# Changing a minibinder against a Thermoplasmata PhoU domain-containing protein

The target was a PhoU domain-containing protein from Thermoplasmata.

Target sequence: MSTVNHTISDLERIGDYSKNIMEYAQKLKEQGTTFSEIALKETMVMESLIGQLYEKIEIAYTETSETALEAAYDIEENIDIVTETMAQNHVERLNEGVCKLDVGSEFLAMTSDSERVADHLINMGKVIRLYS

Starting binder sequence: LAEAALKFLKSFVRILKATFRRFAKAAGDDDDDDDKIEKFLDAVEDYRDAYDSDDDDDDDDDDVADAFADLLEAFDEVVSSLIKKLRKAAAAQ

Modelled complex:
Amino acid sequence: MSTVNHTISDLERIGDYSKNIMEYAQKLKEQGTTFSEIALKETMVMESLIGQLYEKIEIAYTETSETALEAAYDIEENIDIVTETMAQNHVERLNEGVCKLDVGSEFLAMTSDSERVADHLINMGKVIRLYS
Amino acid sequence: LAEAALKFLKSFVRILKATFRRFAKAAGDDDDDDDKIEKFLDAVEDYRDAYDSDDDDDDDDDDVADAFADLLEAFDEVVSSLIKKLRKAAAAQ
């Protein structure tokens, strides 16, 4: 009941952020630009971590698995660290002139929205503890 | 970059379907949702195909933009349908 309503809220947010991320990627393609090689590698690391998080949350939901939920918390902790590192490295790239300001703003927006997705996925996963 | 973003959309649709199975199994007809999910997955492939051929000429730019619009429309339809069903299940409790 209120648990399902919180899950619906989390899903709506995740959907919005996922759509934003797709729109940022399309915008960069339309501009004929993309991230620097290093920023692309950072983005791929983040995508890999988010994919692992989705997998663990899906297992937690379908199997009511506390073990999968614990793994999800560990992944989310790594996502927090990577997010902070990406933000710090972005500032350094701007100071060195490696990244255009407009492309840099999409980088930060995608990084922030990805971290938001992870936060909401964890909130959803907490639901399974009500059944233990 | 575009491939990573497509994976985000696909992963979200998967978790949304899993959530629906867990909380709303008795609430709706799965046939309609399966059709919408298939349409979404087809739109993903159409976008990927348009994206891969974009480097050749100006006509491909219109095809990519059309495929992108179709992708977001299909995504919105799947998401809206499943969220409505989850709300019905919540109200029934």

All structures and shifts in binding described here were predicted, not measured.

## Design 1: A5L+L9F+Y51L

Compared with the starting binder, A5L+L9F+Y51L ranked lower for predicted binding and was dropped. The new side chains kept their target partners: I21 and M22 for position 5, S18 and M22 for position 9, and K29 for position 51. However, binder L1, L6 and F8 each lost a contact, so the extra bulk may have shifted helix 1.

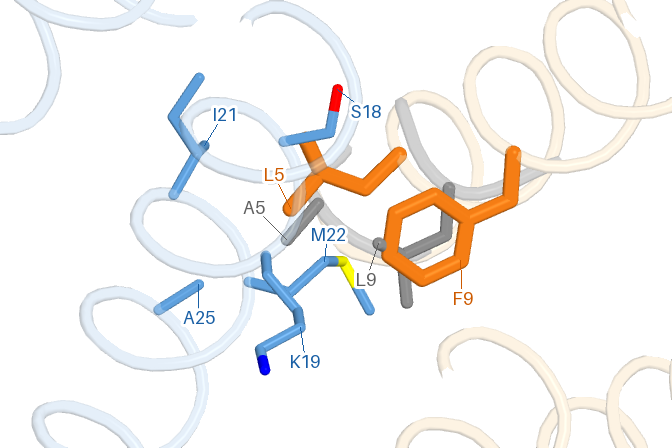
A5L and L9F near target S18, I21 and M22, with old side chains gray, new ones orange and target residues blue. Here and below, any dashes link polar atoms that lie close in one sampled model; the text follows the consensus of the predictions, so the two can differ.

## Design 2: I15L+F68S

The modeled complex suggested that I15L+F68S left binding about the same, so the starting binder remained the current lead. In helix 1, leucine at 15 kept target Y54 and E58 and traded I57 for M124. In helix 3, the small serine at 68 gave up target M22 and E23, retaining only Q26. Either that ring was dispensable or other contacts compensated.

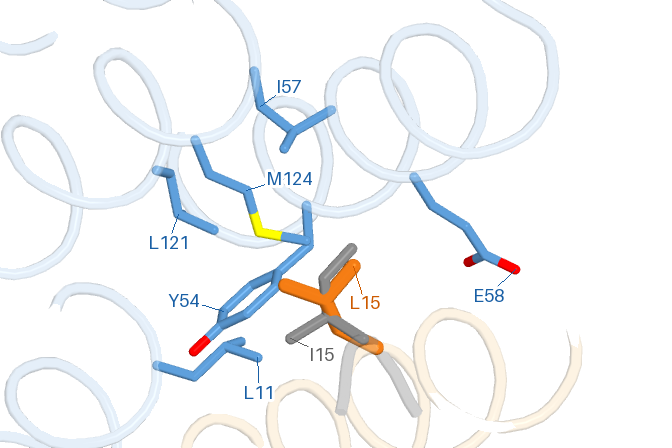
I15L among target Y54, I57, E58 and M124.

## Design 3: F12Y+A90S

Had F12Y+A90S been adopted, the target would have been held about equally tightly, by prediction. Both positions kept their packing, while binder Y12 added a hydrogen bond to the target's L11 backbone and binder S90 bonded to target S2 and N5. Such bonds may merely repay the cost of taking hydroxyls out of water. Neither change was kept.

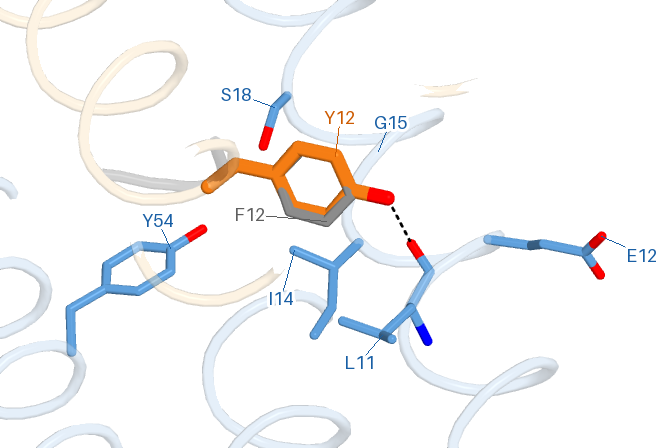
F12Y beside target L11, I14 and G15.

## Design 4: A5I+F12I+D54Q

With A5I+F12I+D54Q, predicted binding suffered badly, and the changes were discarded. The binder's F12 ring had covered target L11, I14 and G15, whereas isoleucine reached only I14. Glycine leaves room on a helix surface that a flat ring may fill better. Binder loop position 54 also exchanged its salt bridge with target K29 for a hydrogen bond, while position 5 kept its partners.

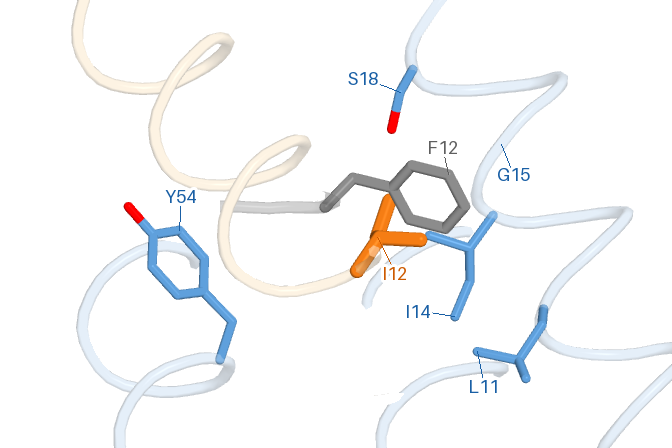
F12I facing target L11, I14 and G15.

## Design 5: F23Y+Y47M

The F23Y+Y47M mutant was expected to bind much as the current lead did, and was not retained. Binder Y23 added a hydrogen bond to target Y61. In helix 2, methionine at 47 only grazed target M22 and Q26, but binder Y51 took over the lost packing and hydrogen bond, possibly cushioning the change.

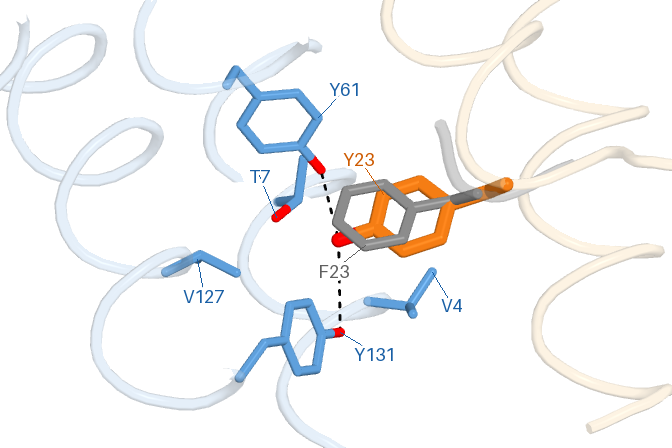
F23Y near target V4 and Y61.

## Design 6: L71A+D76Y

Once L71A+D76Y was made, the predicted interaction was severely undermined, and the current lead stood. In helix 3, binder L71 had rested against target M22, and binder D76 had formed a salt bridge with target K19. The variant could not be placed reliably on the target, so lost packing and lost charge pairing were only plausible causes.

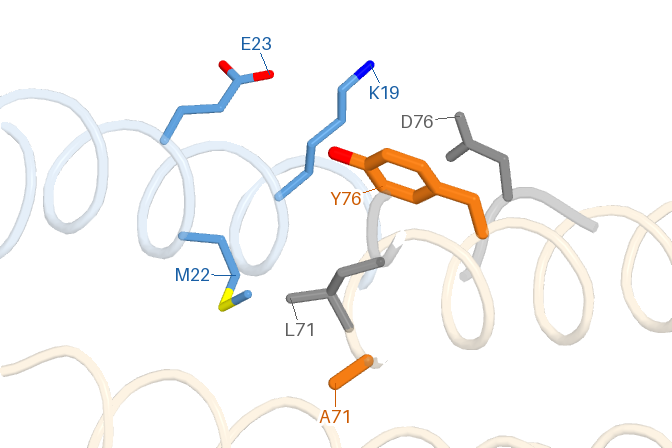
L71A and D76Y with target K19, M22 and E23.

## Design 7: R14Y+A18M

Against the current lead, R14Y+A18M ranked about equally for predicted binding and was set aside. Position 14 lost its salt bridge with target E58 and found no lasting partner. Methionine at 18 reached target E58, Y61 and T62, where alanine had made little contact. The loss and gain may have canceled.

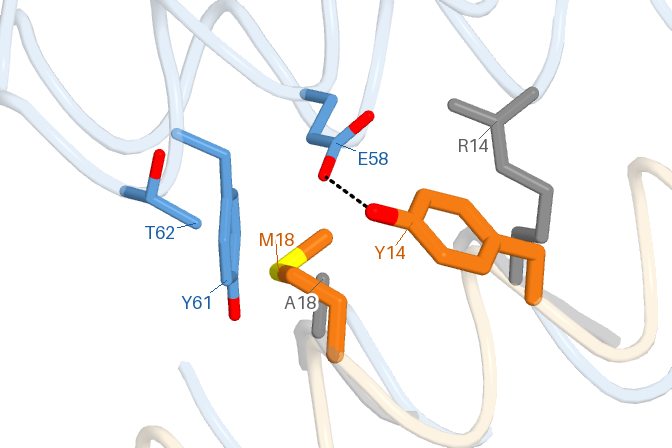
R14Y and A18M alongside target E58, Y61 and T62.

## Design 8: A18I+F75Y

Modeling suggested that A18I+F75Y tightened binding, and this became the current lead. Both original residues had only brushed the target. Binder I18 now packed against target E58, while binder Y75, in helix 3, lay against target K19 and hydrogen-bonded to the backbone of G15. Glycine's exposed backbone probably suited the hydroxyl, although neither change was tested alone.

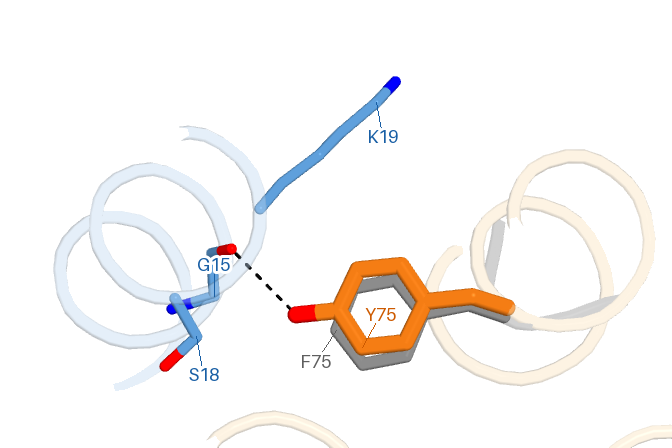
F75Y beside target G15, S18 and K19.

## Design 9: F12D+R14S

Adopting F12D+R14S would have meant a weaker predicted hold on the target, so it was dropped. Aspartate at 12 left target L11, I14 and G15 to hydrogen-bond with S18 and Y54. Serine at 14 replaced the salt bridge to target E58 with a hydrogen bond. The new bonds probably could not offset putting a charge where a nonpolar ring had been.

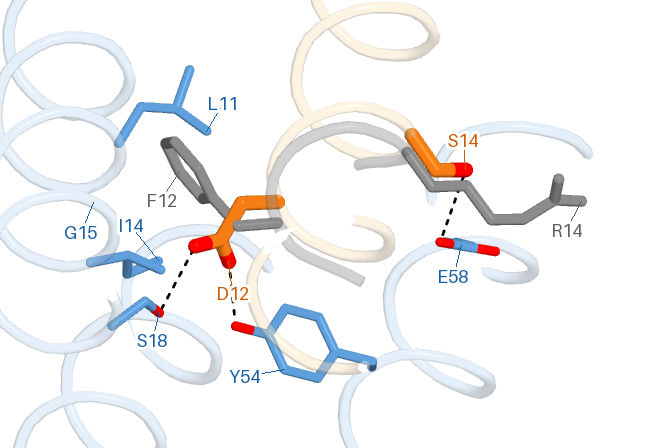
F12D and R14S near target I14, S18, Y54 and E58.

## Design 10: F8G+F12V+I15K

As for F8G+F12V+I15K, computed binding suffered greatly, and the current lead stayed. Binder F8 had contacted target I21, E47, I50, S114 and V117; glycine, which also tends to destabilize helices, lost them all. Valine at 12 no longer reached target G15, and lysine at 15 brought a charge near target L11, I57 and M124. Each could have weakened this largely nonpolar patch.

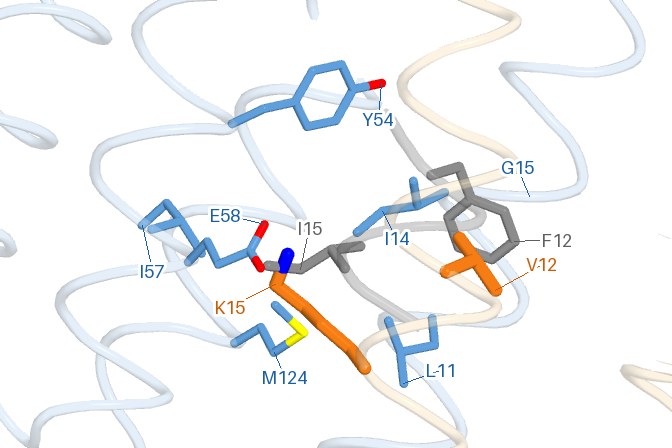
F12V and I15K among target L11, I14, I57 and M124.

## Design 11: R14Y+I83H+Q93N

The R14Y+I83H+Q93N mutant was predicted to bind less avidly than the current lead and was not kept. Binder Y14 hydrogen-bonded to target E58 in place of the salt bridge. The more polar histidine at 83 touched target L11 as well as E12, and terminal position 93 had little contact either way. These contacts did not clearly explain the decline.

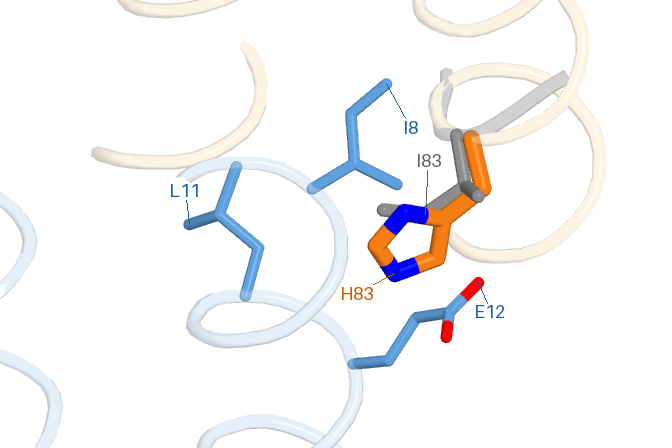
I83H near target I8, L11 and E12.

## Design 12: F12Y+R22H+F68L

With F12Y+R22H+F68L in place, the modeled interaction was weakened, so the current lead remained. Histidine at 22 still touched target Y61 but lost arginine's hydrogen bonds to that residue's backbone and to T64. Leucine at 68 lost target E23, and binder L71 slipped off target M22. Because F12Y had been tolerated in design 3, the other changes seemed likelier causes.

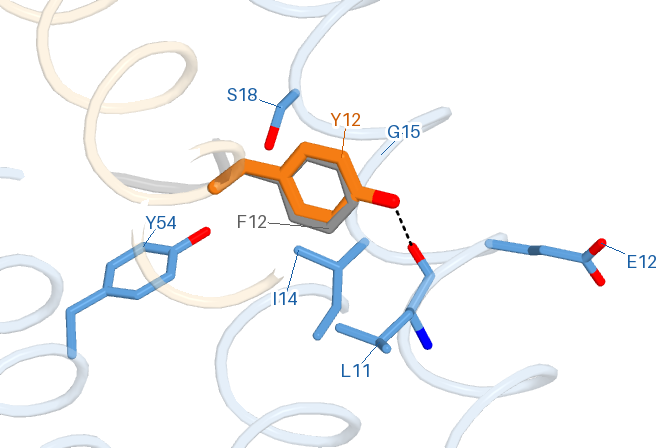
F12Y with target L11, I14 and G15.

## Design 13: D54T+Y75E+A90Y

Benchmarked against the current lead, D54T+Y75E+A90Y ranked lower for predicted binding and was discarded. Glutamate at 75 lost the bond to target G15 and scarcely met target K19, despite their opposite charges. Threonine at 54 could hydrogen-bond to target K29 but not pair with its charge. Wider packing by binder Y90, across target M1, V4 and N5, apparently did not compensate.

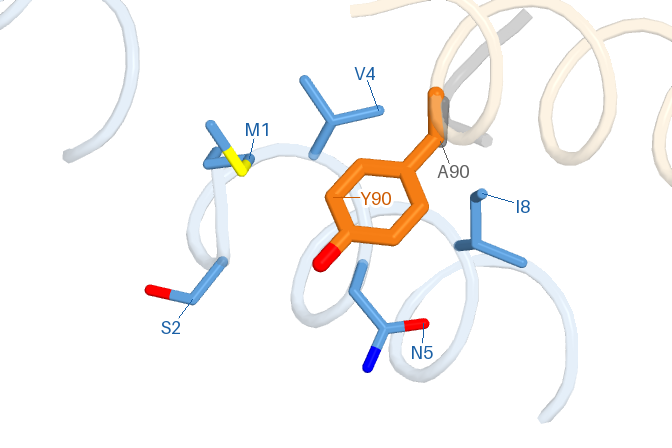
A90Y beside target M1, V4 and N5.

## Design 14: L6I+R22F

The modeled complex indicated that L6I+R22F tightened binding, making it the current lead. Position 6 stayed against target M22. Phenylalanine at 22 gave up arginine's hydrogen bonds but packed against target Y61, I128 and Y131. Histidine had lost the same bonds without that reach, suggesting that this patch favored a larger nonpolar ring, though L6I may also have contributed.

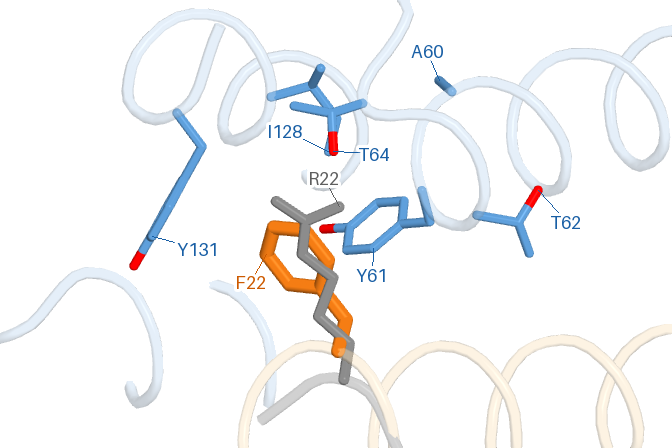
R22F among target Y61, I128 and Y131.

## Design 15: F68V+L71R

Had F68V+L71R been adopted, the predicted hold on the target would have been far weaker, so it was rejected. Both original residues had covered target M22, and no dependable complex emerged without them. Position 68 had tolerated serine in design 2, whereas both designs replacing binder L71 fared very poorly. That implicated the leucine without isolating it.

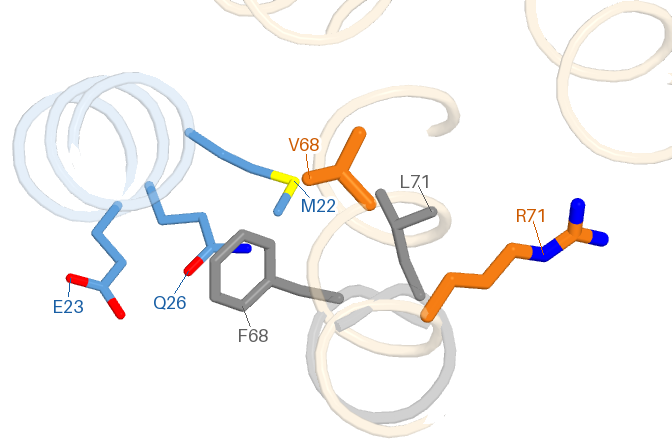
F68V and L71R with target M22, E23 and Q26.

## Design 16: A4I+F8Y+D59A

Once A4I+F8Y+D59A was made, the predicted interaction was strengthened, and the changes were kept. Isoleucine at 4 added target T43 to its contacts with M44 and E47. Tyrosine at 8 preserved most of the ring's packing and hydrogen-bonded to target S114. Binder loop position 59 had no lasting target contact before or after, so the helix 1 changes seemed the likelier contributors.

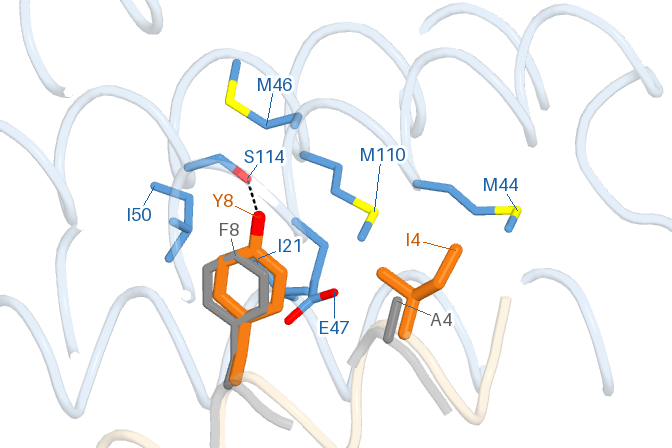
A4I and F8Y near target M44, E47, I50 and S114.

## The resulting binder

Design 16 was the best overall, with far better predicted binding than the start. It carried A4I+L6I+F8Y+A18I+R22F+D59A+F75Y.

Final binder sequence: LAEIAIKYLKSFVRILKITFRFFAKAAGDDDDDDDKIEKFLDAVEDYRDAYDSDDDDDADDDDVADAFADLLEAYDEVVSSLIKKLRKAAAAQ

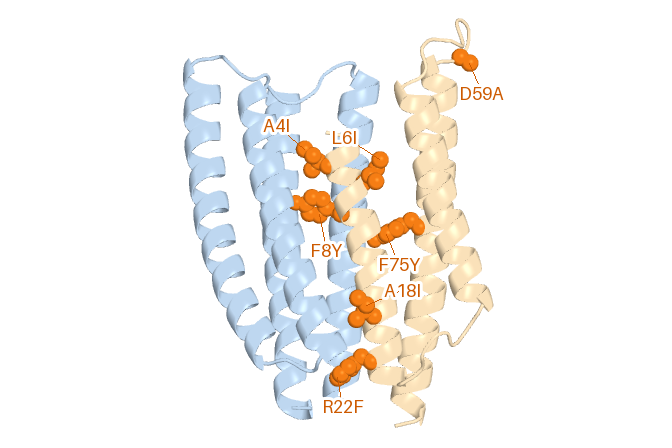
The whole final complex, with the target pale blue, the binder pale orange and side chains that differ from the start as orange spheres.

## What this target wanted from a binder

The predictions favored a largely nonpolar face on helix 1, with three aromatic positions: tyrosine at 8 near target I21, I50 and S114, a ring at 12 over target I14 and G15, and phenylalanine at 22 against target Y61, I128 and Y131. Isoleucines at binder positions 4, 6, 15 and 18 filled out that face.

On helix 3, they favored leucine at 71 against target M22 and tyrosine at 75 reaching the target's G15 backbone. Salt bridges remained from binder R14, D76 and R87 to target E58, K19 and E12, respectively.

The predictions argued against removing the rings at 8 and 12, placing charges at 12, 15, 71 or 75, shrinking 71, and enlarging 5 and 9. Extra hydrogen bonds did not guarantee a gain. Because changes always came in groups, each of these preferences remained an inference.